Researcher: The target is the PrcB C-terminal domain-containing protein from Tamilnaduibacter salinus.

Target sequence: MIRIRWFAGLLASAALTGCAAIGSSGPVVTASLSSSHCGFTAEGLTLVSSESDWQQLQQDRVGALPPWPARDDRSMLVISMGERPTGGYSIEMRDARIRDELLVIDVLVERPGDGMVSQALTTPCAILNVPSEGWDEVVVKDKTDNLFYQKL

Starting nanobody, numbered sequentially: EVQLVESGGGLVQAGDSLRLSCTASGRTSSIYAMAWFRQAPGKEREFVSVINPRLDRTDYADSVRGRFSISADSAKNTVYLQMNSLKPEDTAVYYCAVSENSGWFNVRDESYYSHWGQGTQVTVSS

Modeller: Every structure and outcome here is computed, with no lab measurement behind it.

Researcher: What is your verdict on nanobody swaps L55->Y and S102->M: help, hindrance or neither?

Modeller: A large predicted hindrance. In CDR2, L55 rests against the target's N146 through Y149, while S102 in CDR3 only grazes the target. The variant has no reliable pose. Either larger side chain might crowd the interface.

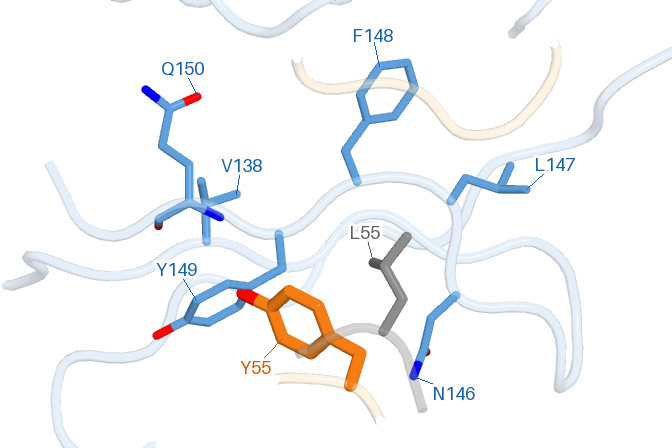
L55->Y, laid onto the earlier pose, near target N146 through Y149, with the old side chain gray, the new orange and target residues blue. Here and below, any dashes link polar atoms that lie close in one sampled model; the text counts only contacts that most of the models share.

Researcher: Should R57->N with S102->W count as gaining binding?

Modeller: No, it loses much of its predicted binding, and no convincing complex forms. CDR2's R57 touches target D145 and hydrogen-bonds to N146's backbone. Asparagine may fall short, or tryptophan may not fit at 102.

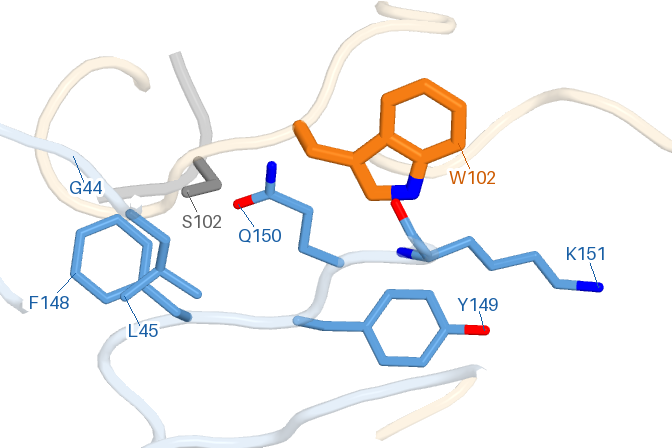
S102->W near target G44, L45 and F148 through K151.

Researcher: Would ordering F105->Y give me a better binder?

Modeller: No, a far worse one, by prediction. CDR3's F105 nestles among target E43, M81, V109, L147 and F148. One added hydroxyl leaves the pose uncertain, suggesting this largely greasy pocket lacks room or a partner for it.

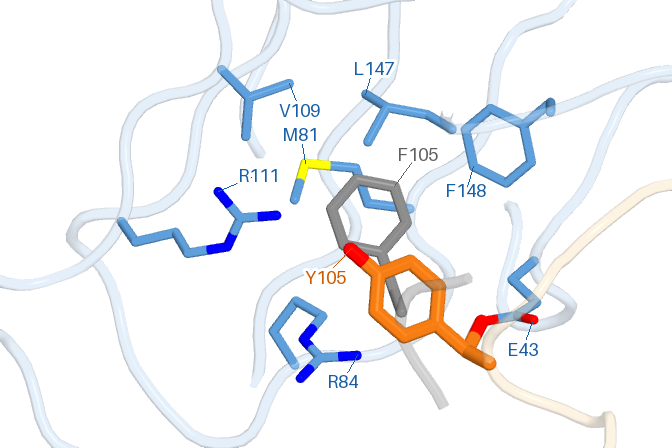
F105->Y among target E43, M81, V109, L147 and F148.

Researcher: Does R54->K with N106->D strengthen, weaken or preserve binding?

Modeller: Strengthens, by this estimate, so this becomes the working design. K54 in CDR2 leans on target Y149 as arginine did. In CDR3, N106 hydrogen-bonds to target E43 and R84; aspartate keeps the backbone bond to E43 and forms a salt bridge with R84. That attraction may outweigh the like charge of nearby E43, though neither swap is tested alone.

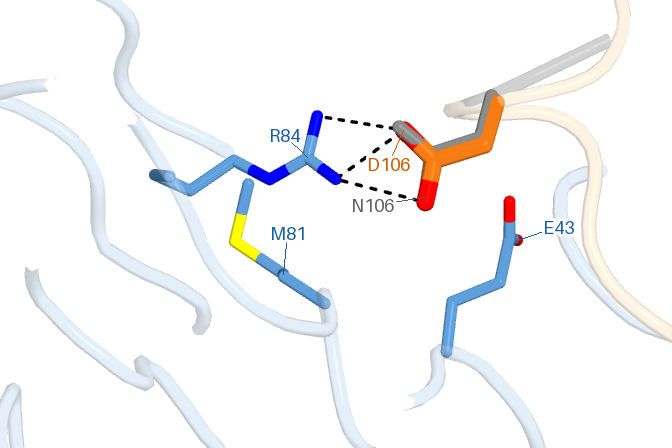
N106->D beside target E43, M81 and R84.

Researcher: Do S102->P and Y112->S help or hinder?

Modeller: Neither, really, in the prediction, so the working design stays. Proline trades serine's hydrogen bond to target L45's backbone for packing against G44 and Q150. CDR3's 112 loses its faint touch on target E43. Elsewhere, the binder's N101 gains contacts with E43, while its Y32 loses a bond to target K151.

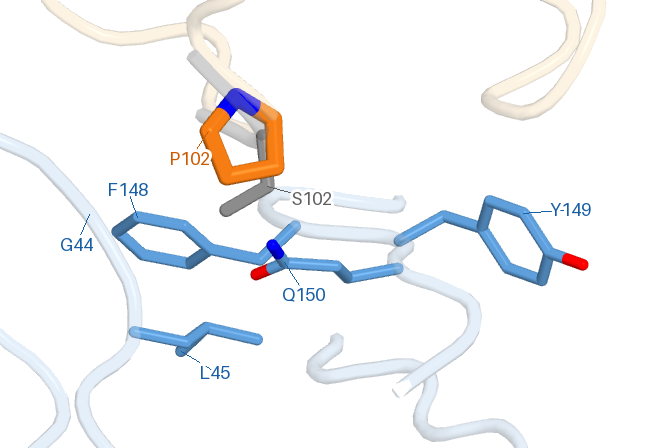
S102->P near target G44, L45, Y149 and Q150.

Researcher: Is D106->N with Y112->S a gain-of-binding variant?

Modeller: No, predicted binding drops sharply, with no trustworthy pose. Losing the salt bridge to target R84 could matter. But the starting design docks with N106, and last round's variant tolerates S112, so the contacts don't explain a loss this large.

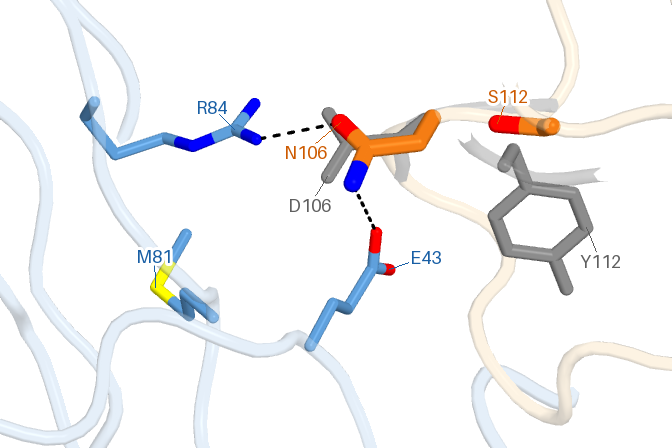
D106->N and Y112->S, with target E43, M81 and R84.

Researcher: Would D106->S with V107->T be a better binder to order?

Modeller: Yes, it is predicted to be better, and becomes the working design. Serine hydrogen-bonds to both target E43 and R84, and the backbone of the binder's F105 gains a bond to R84. Removing the repulsion with E43 plausibly compensates for the lost salt bridge. Neither residue at CDR3's 107 makes steady contact, but that swap could contribute indirectly.

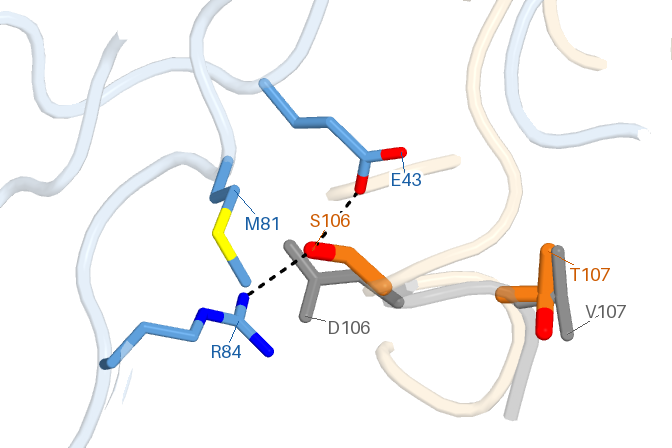
D106->S and V107->T, with target E43, M81 and R84.

Researcher: What is your estimate for S102->P on its own?

Modeller: It strengthens predicted binding and joins the working design. Serine's hydrogen bond to target Q150 gives way to packing against G44, L45 and Q150, while the backbone bond with Y149 survives. Proline probably fills the space snugly and stiffens the loop. Its earlier neutral showing may reflect the accompanying Y112->S or the different residues at 106 and 107.

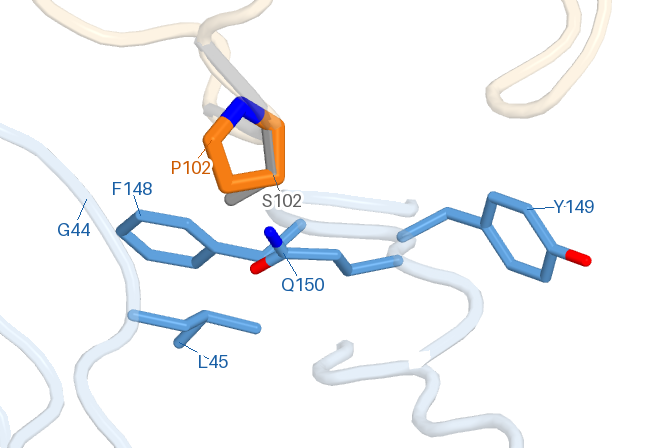
S102->P beside target G44, L45, Y149 and Q150.

Researcher: And your verdict on L55->Y with P102->T?

Modeller: A major hindrance, as modelled, leaving no dependable pose. Threonine gives up the proline ring that fits against target G44, L45 and Q150. Both variants carrying Y55 fare badly, hinting that it fits poorly along target N146 through Y149, though it never appears alone.

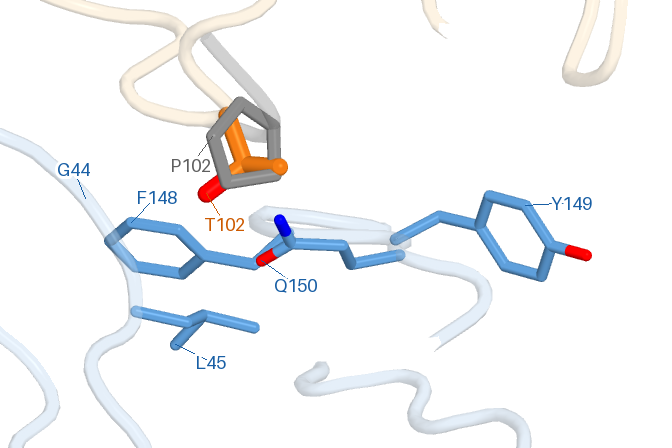
P102->T, laid onto the earlier pose, near target G44, L45 and Q150.

Researcher: Does N101->Q with G103->N gain binding?

Modeller: No, the computed loss is large. The binder's N101 hydrogen-bonds to target E43's backbone; the longer glutamine holds no steady contact. N103, like the glycine, only brushes the target. The pose shifts: the binder's D59 gains a salt bridge with target R111, and its R57 reaches L147 and F148, but CDR1's Y32 loses target Y149, Q150 and K151. The new contacts apparently cannot replace the old.

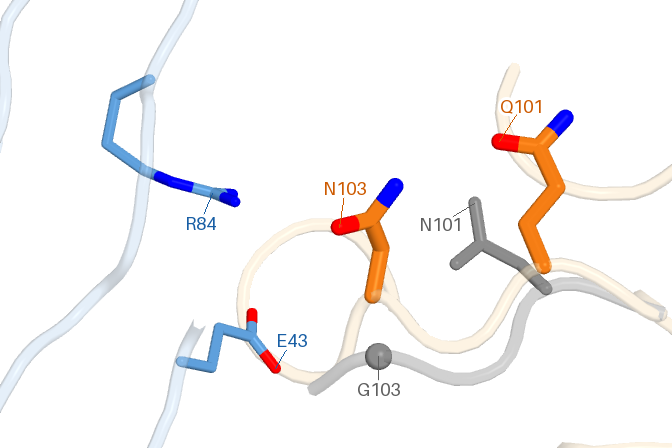
N101->Q and G103->N, with the old binder laid onto the new pose, near target E43 and R84.

Researcher: Would ordering L55->D with N101->G improve on what I have?

Modeller: No, expect a much worse binder, with no clear placement. Aspartate brings charge where leucine meets the target's hydrophobic L147, F148 and Y149, and glycine removes the side chain that bonds to target E43. Either could be responsible.

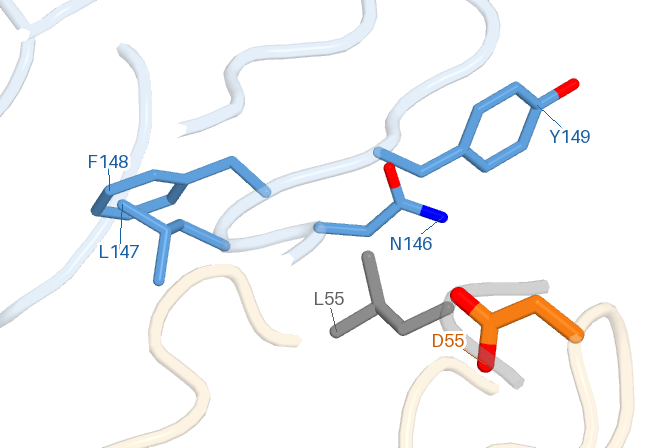
L55->D, laid onto the earlier pose, near target N146 through Y149.

Researcher: Does N101->F with F105->W strengthen, weaken or preserve binding?

Modeller: Weakens it greatly, by this estimate, and the pose is unresolved. Phenylalanine cannot make asparagine's bond to target E43. Tryptophan may overfill the pocket by target M81, V109 and F148, consistent with the tyrosine result.

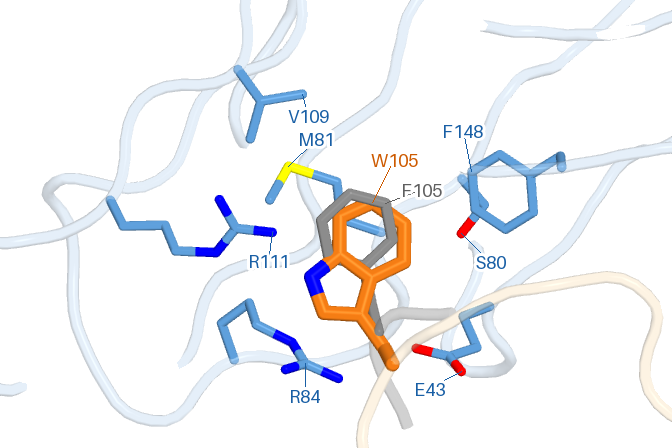
F105->W among target E43, M81, R84, V109 and F148.

Researcher: Are P102->I and G103->V a help or a hindrance?

Modeller: A severe predicted hindrance, with no credible complex. These residues lie close to target L147 through Q150, where the binder's P102 and W104 make backbone hydrogen bonds. Two branched side chains may obstruct that approach or distort the loop.

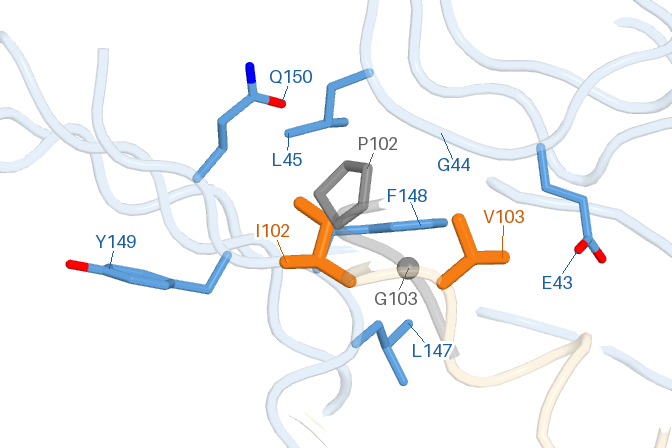
P102->I and G103->V near target E43 through L45 and L147 through Q150.

Researcher: Should N101->Y with D109->G count as a gain?

Modeller: No, modelled binding falls steeply and the docking is uncertain. The binder's D109 has no steady target contact, though it might support CDR3's shape. Tyrosine probably cannot reproduce asparagine's short reach to target E43. Every replacement at 101 accompanies a loss, always alongside another swap.

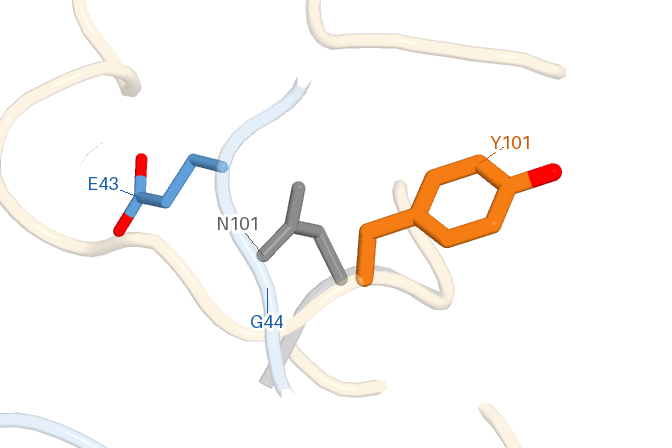
N101->Y, laid onto the earlier pose, near target E43 and G44.

Researcher: Would Y32->F with S106->V give me a better binder?

Modeller: No, a far poorer one is predicted, without a settled pose. Both swaps remove a hydroxyl: Y32 hydrogen-bonds to target K151's backbone, and S106 to target E43 and R84. Losing either could be costly.

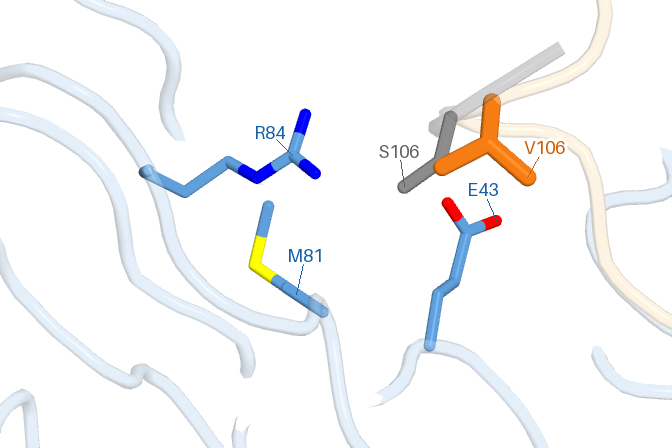
S106->V beside target E43, M81 and R84.

Researcher: Which design is best overall?

Modeller: The working design, carrying R54->K, S102->P, N106->S and V107->T. It has a confident modelled interface and far better predicted binding than the start.

Final sequence: EVQLVESGGGLVQAGDSLRLSCTASGRTSSIYAMAWFRQAPGKEREFVSVINPKLDRTDYADSVRGRFSISADSAKNTVYLQMNSLKPEDTAVYYCAVSENPGWFSTRDESYYSHWGQGTQVTVSS

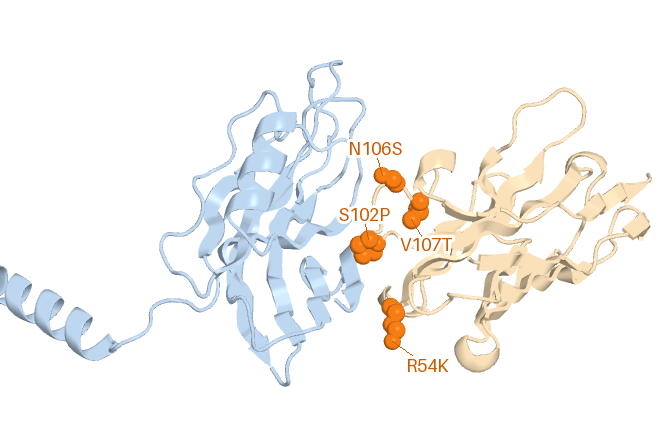
The final complex, with the target pale blue, the binder pale orange and side chains that differ from the start as orange spheres.

Researcher: What does this target want from a binder?

Modeller: The predictions favor a close-fitting CDR3 that hydrogen-bonds to target E43, R84 and the strand backbone at L147 and Y149. The clearest preferences, from single swaps, are phenylalanine at binder position 105 for the greasy pocket and proline at 102 against target G44, L45 and Q150.

Paired swaps suggest a small, neutral hydrogen-bonding residue at 106, asparagine at 101 and glycine at 103. Along the target's N146 to K151 stretch, the favored design uses Y32, K54 and L55 for packing and R57 for a hydrogen bond.

The predictions argue against tyrosine at 105 and, less directly, against tryptophan there, bulk at 101 through 103, charge or a large ring at 55, and removing the hydroxyls at 32 and 106.